A tyrosine juts from a helix of this betaproteobacterial OmpA-like domain-containing protein, with leucine, valine and alanine side chains for neighbors. That patch was the landing site for a 122-residue nanobody, which was mutated step by step. Every structure and every effect on binding described here came from computation, and none was measured.

The target: MALAIQFEPNSSRVRPVSGPVLGTLVAAMQSPELKTSRFIIEGHADGRGAADRNLRLSQERADEVRLYLVALGVHPSRLRAVGKGASEPVRPGDPAAAENRRVRVVTVE

The starting nanobody: QVQLQESGGGLVQAGGSLRLSCAASGNLFGLKAMGWYRQAPGKEREFVASILSSGRTFYADSVKGRFTISRDNAKNTVYLQMNSLKPEDTAVYYCAVILPASPGSSDLVTYWGQGTQVTVSS

Here is the predicted structure of the unmutated complex.
């Protein structure tokens, strides 16, 4: 399952408008279909800036989302946060596109 | 090395109020969040409310508008003010804290209290 939470440039802060997205995600993670599954929380940065900075920023985004999910009742053992930097853009031809600044949730069996 | 002491549970009539407290002690370095969960007989433990060290709060839909979580940082104590209680709120309420698994780690661990009984009669 992939779900995008978007970010401002240079920010790891989850915006208030992402509240419903997080609630929907928690409901899915607690559903009978996914109750025993684990998840990778992937952070992503856009292509602006240095690679090492993008890796740190993307990790911070993943960590922030993971913390919110844990605070909403998802057990921490079900979640791993990983920063991808800018290495996996949604829009490869537009590295600065806002869609590249995101957190993606990947189901792991 | 982390100890949680809940208090404030009891028996109350529907529509009444209770205030739960949970004092955390021991090594709380890097504390990320404190919260409350509950478990009714024959049911799984469910999330009630949490407060991050940033002050941001979260609530289960079933308690929004009726319950308020707050924290006293000086005492490392979290409170749950429970208003307009319903028989469906009857459960053992558990305090929880979320800490890094080790200093500087991105892994998280949840520590649980022993629980306090809340019973709401109709």
């Amino acid at each position: 399952m992939a779900l995008a939470i978007q970010f401002e440039p240079n920010s790891s802060r989850v915006r208030p408008v992402s509240g419903p997205v997080l609630g929907t995600l928690v409901a899915a993670m607690q559903s009978p279909e996914l109750k025993t599954s684990r998840f990778i929380i992937e952070g992503h940065a856009d292509g602006r800036g240095a690679a090492d900075r993008n890796l740190r920023l993307s990790q911070e985004r993943a960590d922030e989302v993971r913390l919110y999910l844990v605070a909403l009742g998802v057990h921490p053992s079900r979640l791993r946060a990983v920063g991808k930097g800018a290495s996996e853009p949604v829009r490869p031809g537009d590295p600065a596109a806002a869609e590249n600044r995101r957190v993606r949730v990947v189901t792991v069996e | 090395q982390v100890q949680l002491q809940e208090s404030g549970g009891g028996l109350v009539q529907a529509g009444g109020s209770l205030r739960l407290s949970c004092a955390a002690s021991g090594n709380l370095f890097g504390l990320k969040a404190m919260g409350w969960y509950r478990q009714a007989p024959g049911k799984e433990r469910e999330f009630v409310a949490s407060i991050l060290s940033s002050g941001r709060t979260f609530y289960a839909d079933s308690v929004k508008g009726r319950f308020t979580i707050s924290r006293d940082n000086a005492k490392n104590t979290v409170y749950l003010q429970m208003n307009s209680l319903k028989p469906e709120d009857t459960a053992v309420y558990y305090c929880a804290v979320i800490l890094p698994a080790s200093p500087g780690s991105s892994d998280l661990v949840t520590y649980w209290g022993q629980g306090t009984q809340v019973t709401v009669s109709s």

Numbering runs sequentially along each chain. At the start, the nanobody's CDR2 loop gathered around the target's Tyr68, its framework covered the target's Ala71 to Gly73, and its CDR3 loop reached the target's Arg66, Leu67 and Val70. Each variant was built on the best nanobody so far, called the reference, and compared with it.

## F58K and T110F

Following F58K and T110F, the target was predicted to be bound less well. The binder's Phe58, in CDR2, had rested on the target's Tyr68, Ala71 and Leu72, while Thr110, in CDR3, grazed the target's Pro76. Lysine's charge may have suited that greasy patch poorly, but the variant could not be placed reliably, and either mutation could have been responsible.

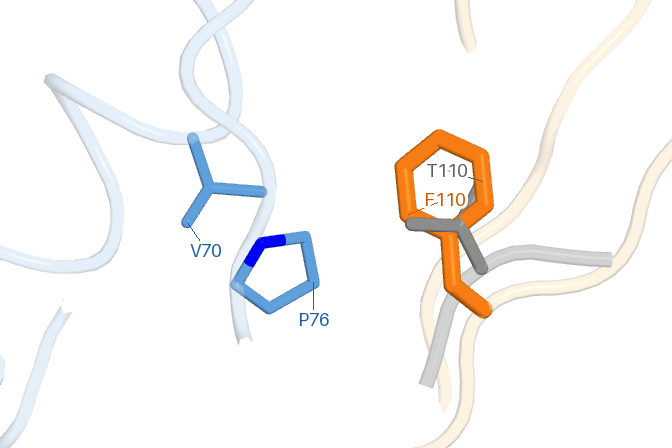
T110F overlaid on the reference pose near the target's Val70 and Pro76, with the old side chain gray, the new one orange and target residues blue. The close-ups each come from a single predicted structure, whose polar contacts are dashed; the text counts only contacts that most of the models share.

## F58L

The F58L variant was expected to bind more tightly than the reference. Leucine kept contact with the target's Tyr68 and Leu72 but let go of Ala71. Nearby, the binder's framework Tyr37 left the target's Gly73 and hydrogen-bonded to the backbone of Ala71. A smaller hydrophobic side chain perhaps let the surfaces settle together more comfortably. F58L was carried forward.

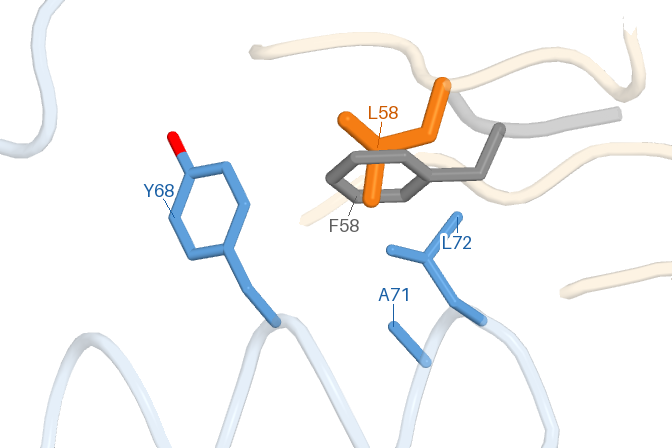
F58L beside the target's Tyr68, Ala71 and Leu72.

## L52F and T110V

The model estimated that L52F and T110V together boosted binding. In CDR2, Leu52 had touched only the target's Tyr68, whereas phenylalanine also reached Leu67 and Ala71. In CDR3, valine replaced threonine's hydroxyl with a methyl and settled against the target's Pro76. Both added nonpolar contact, so either could have supplied the gain. Both joined the reference.

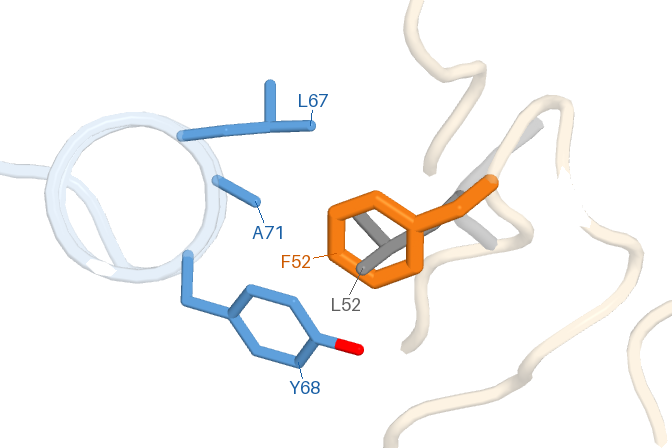
L52F with the target's Leu67, Tyr68 and Ala71.

## F52Y, R56K and L108M

Grafting F52Y, R56K and L108M onto the reference greatly loosened its predicted grip. The binder's Arg56 had hydrogen-bonded to the target's Tyr68 and Val14 backbone, while the binder's Phe52 and Leu108 covered the hydrophobic face of the helix. No dependable structure emerged to show which change mattered.

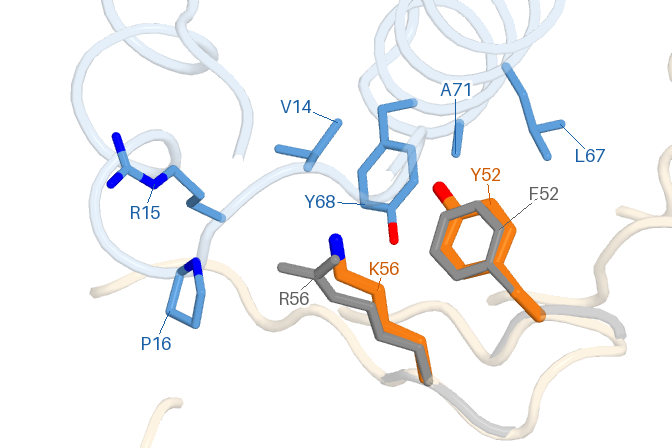
F52Y and R56K overlaid on the reference pose, near the target's Val14, Leu67, Tyr68 and Ala71.

## A101V

What A101V did, basically, was reduce predicted binding. This CDR3 position had no consistent contact with the target as either alanine or valine, so the contacts did not explain the loss. A branched side chain might have altered the loop's preferred shape.

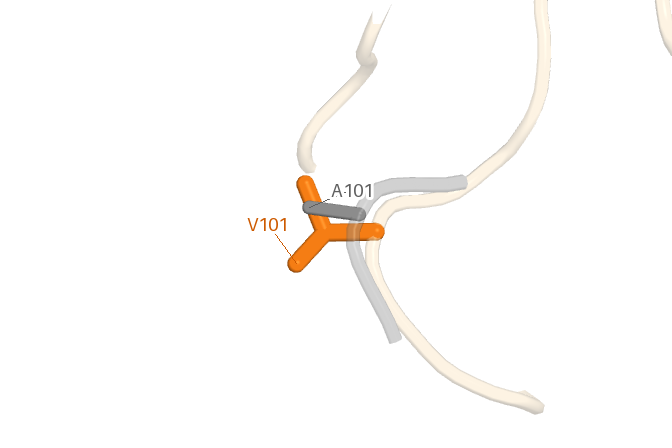
A101V, with no target residue close enough to be drawn.

## L58E and S106I

L58E and S106I rendered the binder far less potent in the calculations, with no trustworthy placement on the target. The binder's Leu58 had lain against the target's Tyr68 and Leu72, and the backbone of Ser106, in CDR3, had hydrogen-bonded to the target's Arg66. Burying a carboxylate is usually costly, though a bulky isoleucine could also have disturbed the loop.

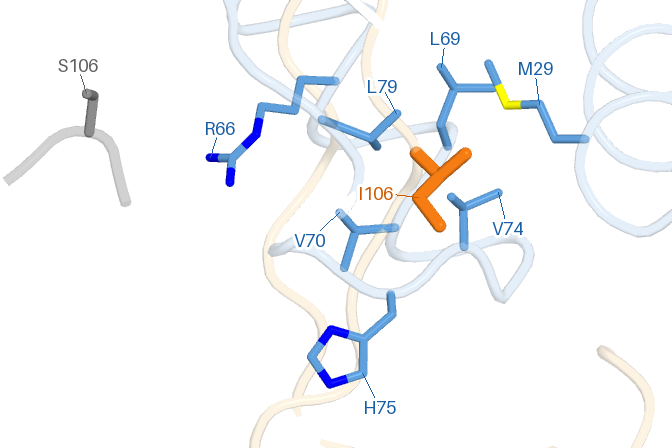
S106I overlaid on the reference pose, with target residues including Arg66, Leu69 and Val70.

## S54E and R56H

After S54E and R56H, the target was predicted to be held about as well as before. In CDR2, Ser54 had made no lasting contact, and glutamate brought a like charge near the target's Glu64. The binder's His56 kept the hydrogen bond to the target's Tyr68 but lost arginine's packing there and its bond to the Val14 backbone. It also removed a positive charge from beside the target's Arg13. These effects may have been small or offsetting, and the reference stayed.

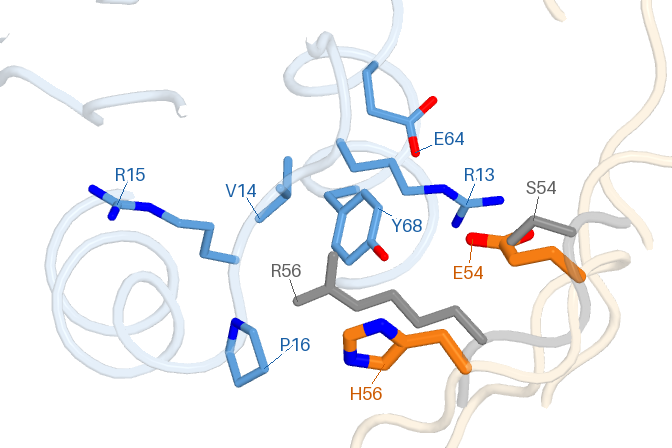
R56H and S54E near the target's Arg13, Val14, Glu64 and Tyr68.

## F52L, L58K and S106D

The variant with F52L, L58K and S106D was expected to bind far more weakly. It shrank the side chain covering the target's Leu67, Tyr68 and Ala71, put a charge beside Leu72, and replaced the serine bonded to the target's Arg66. Charge at binder position 58 was again a suspect, but no reliable structure was available to check.

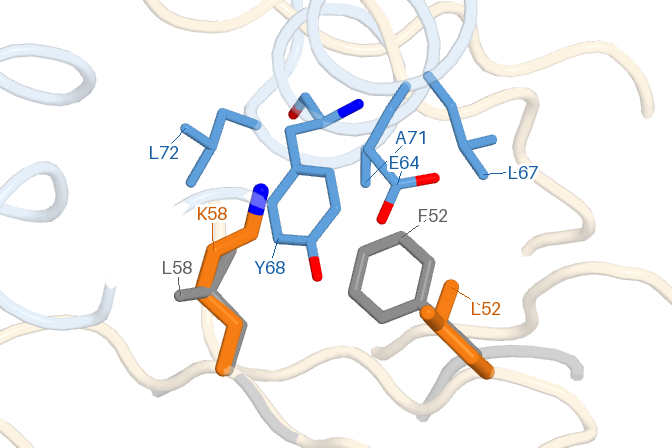
F52L and L58K overlaid on the reference pose, near the target's Leu67, Tyr68, Ala71 and Leu72.

## S54E, L108I and V109E

By the model's estimate, S54E, L108I and V109E strengthened binding. The binder's Ile108 covered the target's Leu67 and Val70 as leucine had, its Glu54 sat near the target's Glu64, and its position 109 still had no regular partner. The notable shift came next door: the binder's Asp107 formed a salt bridge with the target's Arg66, replacing the hydrogen bond from the binder's Ser106. A subtle rearrangement of CDR3 plausibly explained the gain, and all three mutations were kept.

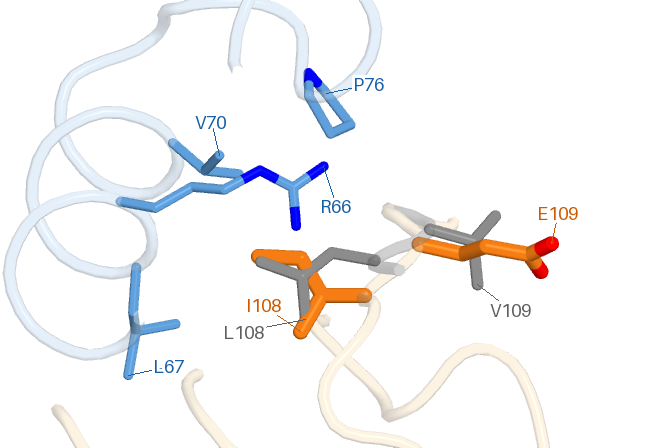
L108I and V109E with the target's Arg66, Leu67, Val70 and Pro76.

## L58G and V110T

Adding L58G and V110T to the reference sharply weakened its modelled hold. Lacking a side chain, the binder's Gly58 lost the target's Tyr68 and only brushed Leu72, while the binder's Thr110 came away from the target's Pro76. Neighboring contacts reshuffled, and the binder's Tyr37 lost its hydrogen bond. Stripping away hydrophobic contact was the likely cost.

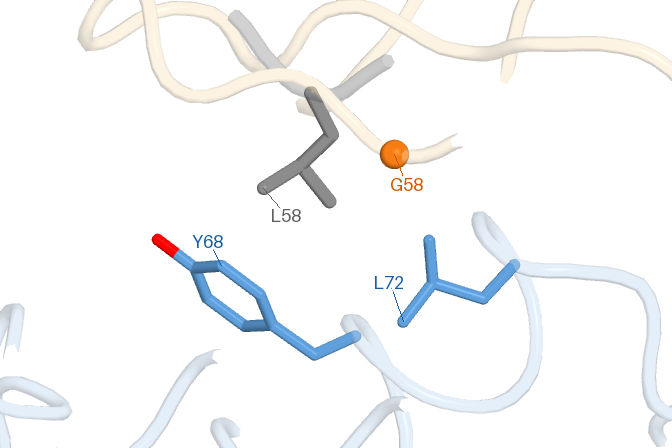
L58G beside the target's Tyr68 and Leu72.

## K32I, F52M and I98M

What K32I, F52M and I98M did was cut predicted binding severely. Lys32 in CDR1, Phe52 in CDR2 and Ile98 in CDR3 had all converged on the target's Leu67. The replacements were all hydrophobic, which suggested that greasiness alone was not enough here, although the variant's position was too uncertain to interpret.

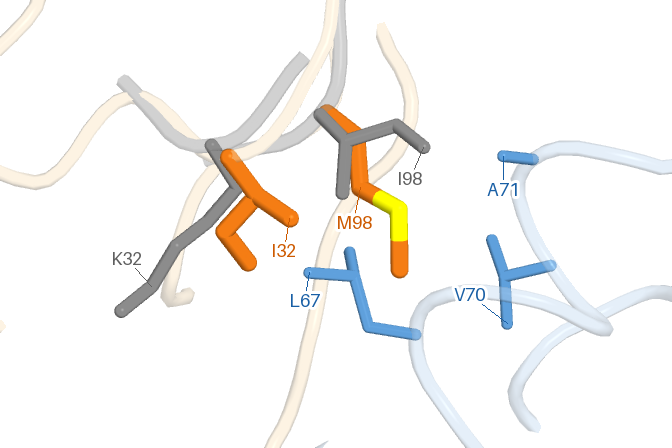
I98M and K32I overlaid on the reference pose, near the target's Leu67, Val70 and Ala71.

## S106G and D107N

S106G and D107N made the nanobody a weaker predicted binder. Its neutral Asn107 merely skimmed the target's Arg66, where aspartate had formed a salt bridge, and its position 106 remained marginal. The binder's Arg56 traded its bond to the target's Val14 for a salt bridge with Glu64. Losing the Arg66 pairing was a reasonable explanation, though glycine may also have slackened the loop.

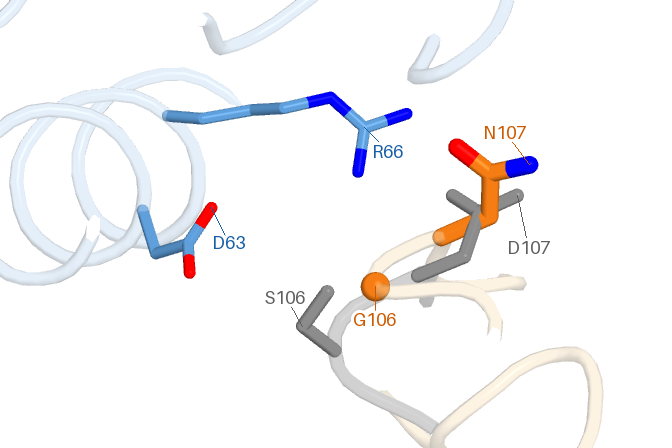
S106G and D107N near the target's Asp63 and Arg66.

## S50E

Following S50E, the target was predicted to be bound far less well. The binder's small Ser50, in CDR2, had lightly touched the target's Ala71. The variant gave no convincing complex, but this lone mutation suggested that the spot could not accommodate glutamate's length, its charge, or both.

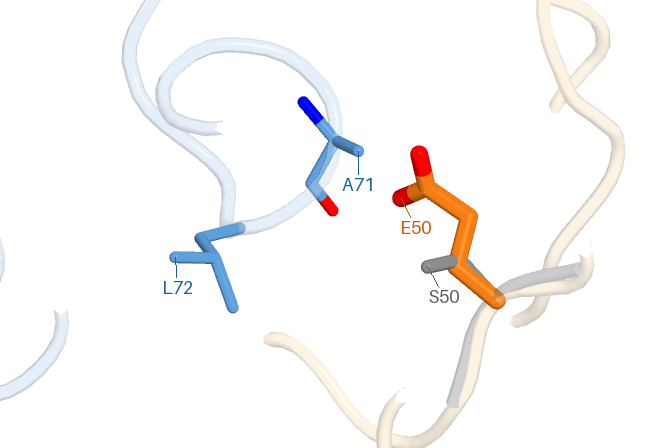
S50E overlaid on the reference pose, beside the target's Ala71 and Leu72.

## F52M and E54W

The F52M and E54W variant was expected to bind much more weakly than the reference. Methionine kept the target's Leu67 and Tyr68 but missed Ala71, and the binder's Ile98 slipped off Leu67. Tryptophan removed the like charge near the target's Glu64 and leaned on Tyr68, which looked helpful. The contacts did not readily explain so large a drop.

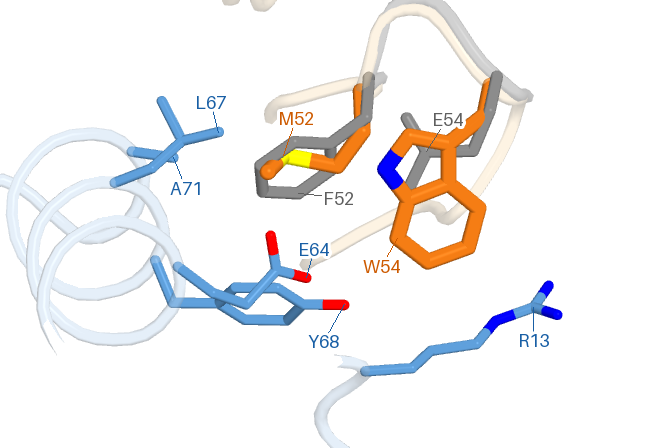
F52M and E54W with the target's Glu64, Leu67, Tyr68 and Ala71.

## R56H

The model estimated that R56H alone left binding about the same. Histidine again held the hydrogen bond to the target's Tyr68 while giving up the packing against it and the bond to the Val14 backbone. Those extra contacts apparently added little on balance. The reference retained arginine.

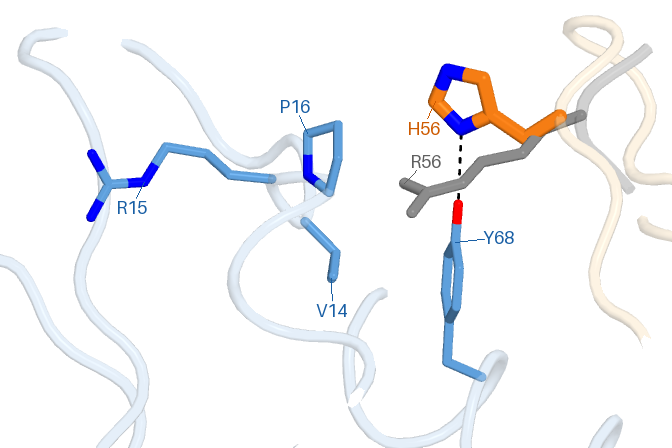
R56H near the target's Val14, Arg15, Pro16 and Tyr68.

## K32Y and S106H

Putting K32Y and S106H into the reference loosened its computed grip considerably. The binder's Tyr32 still met the target's Leu67, and its His106 gained packing and a hydrogen bond with the target's Asp63, which serine had only grazed. The binder's Ile98 lost touch with Leu67, so the larger rings may have disturbed the central fit, but the contacts offered no clear cause.

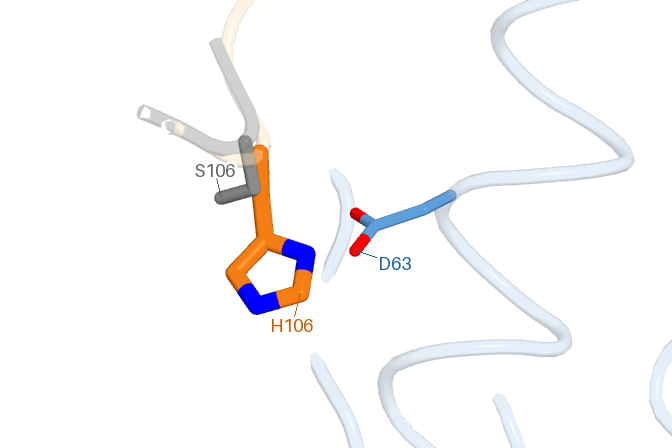
S106H beside the target's Asp63.

## R56S

What R56S did, in essence, was leave predicted binding as it was. Even little serine hydrogen-bonded to the target's Tyr68, while arginine's other contacts disappeared. Neither length nor positive charge seemed necessary at this position, and the reference was unchanged.

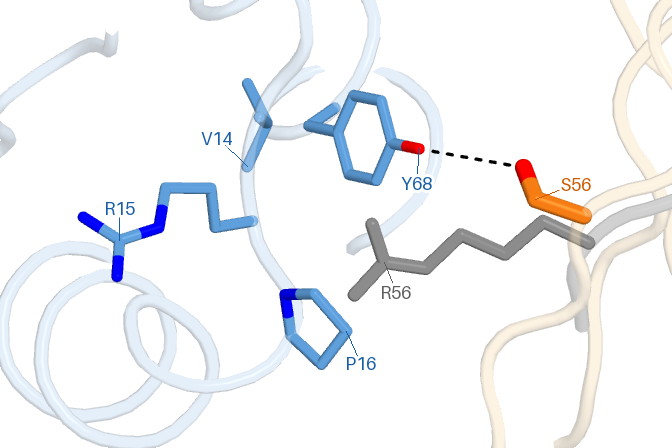
R56S near the target's Val14, Arg15, Pro16 and Tyr68.

## L58F and I98V

L58F and I98V rendered the binder far less potent in the model, which could not place it with confidence. The binder's Leu58 had covered the target's Tyr68 and Leu72, and its Ile98 had spanned the target's Leu67, Val70 and Ala71. Restoring phenylalanine reversed an earlier gain, and trimming isoleucine by a carbon may have compounded the loss.

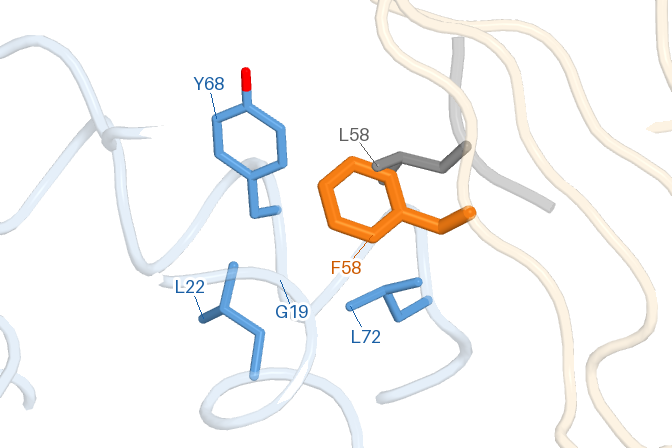
L58F overlaid on the reference pose, near the target's Gly19, Leu22, Tyr68 and Leu72.

## F52L

After F52L, the target was predicted to be bound about as well as by the reference. Leucine touched only the target's Tyr68, giving up Leu67 and Ala71 at no evident cost. This hinted that T110V had mattered more in the earlier pairing with L52F, although the surrounding sequence had since changed. The reference kept phenylalanine.

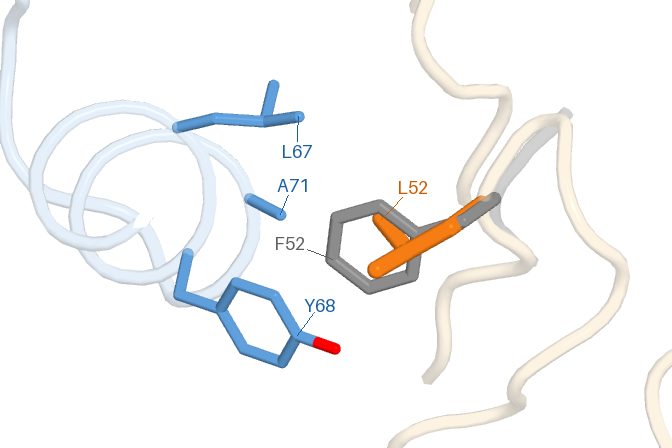
F52L with the target's Leu67, Tyr68 and Ala71.

## What this target wants

The best design carried L52F, S54E, F58L, L108I, V109E and T110V. It was predicted to bind far better than the starting nanobody, with moderate confidence in the modelled interface.

Its sequence: QVQLQESGGGLVQAGGSLRLSCAASGNLFGLKAMGWYRQAPGKEREFVASIFSEGRTLYADSVKGRFTISRDNAKNTVYLQMNSLKPEDTAVYYCAVILPASPGSSDIEVYWGQGTQVTVSS

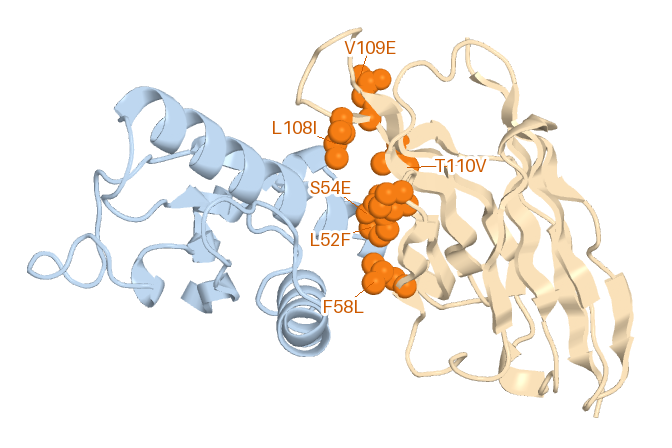
The whole final complex, with the target pale blue, the binder pale orange and side chains that differ from the start as orange spheres.

The predictions favored a closely fitted hydrophobic cover for the target's Leu67, Tyr68, Val70, Ala71 and Leu72. The clearest preference on the binder was leucine over phenylalanine at 58, while either served at 52. The binder's Ile98, Ile108, Lys32 and framework Tyr37 and Phe47 completed the cover, although none was tested alone.

Around the rim, the favored design had aspartate at 107 facing the target's Arg66 and valine at 110 against its Pro76, both supported only by combined mutations. Binder position 56 was forgiving: arginine, histidine and serine all hydrogen-bonded to the target's Tyr68 and fared alike.

The predictions argued against glutamate at binder position 50 and valine at 101. Every variant with a charged residue or glycine at 58, methionine or tyrosine at 52, or a replacement at 32, 98 or 106 also lost ground, though always alongside other mutations. The safest predicted course was to keep 50 and 101 small, keep 58 and 98 aliphatic, and leave charged groups at the edge of the patch.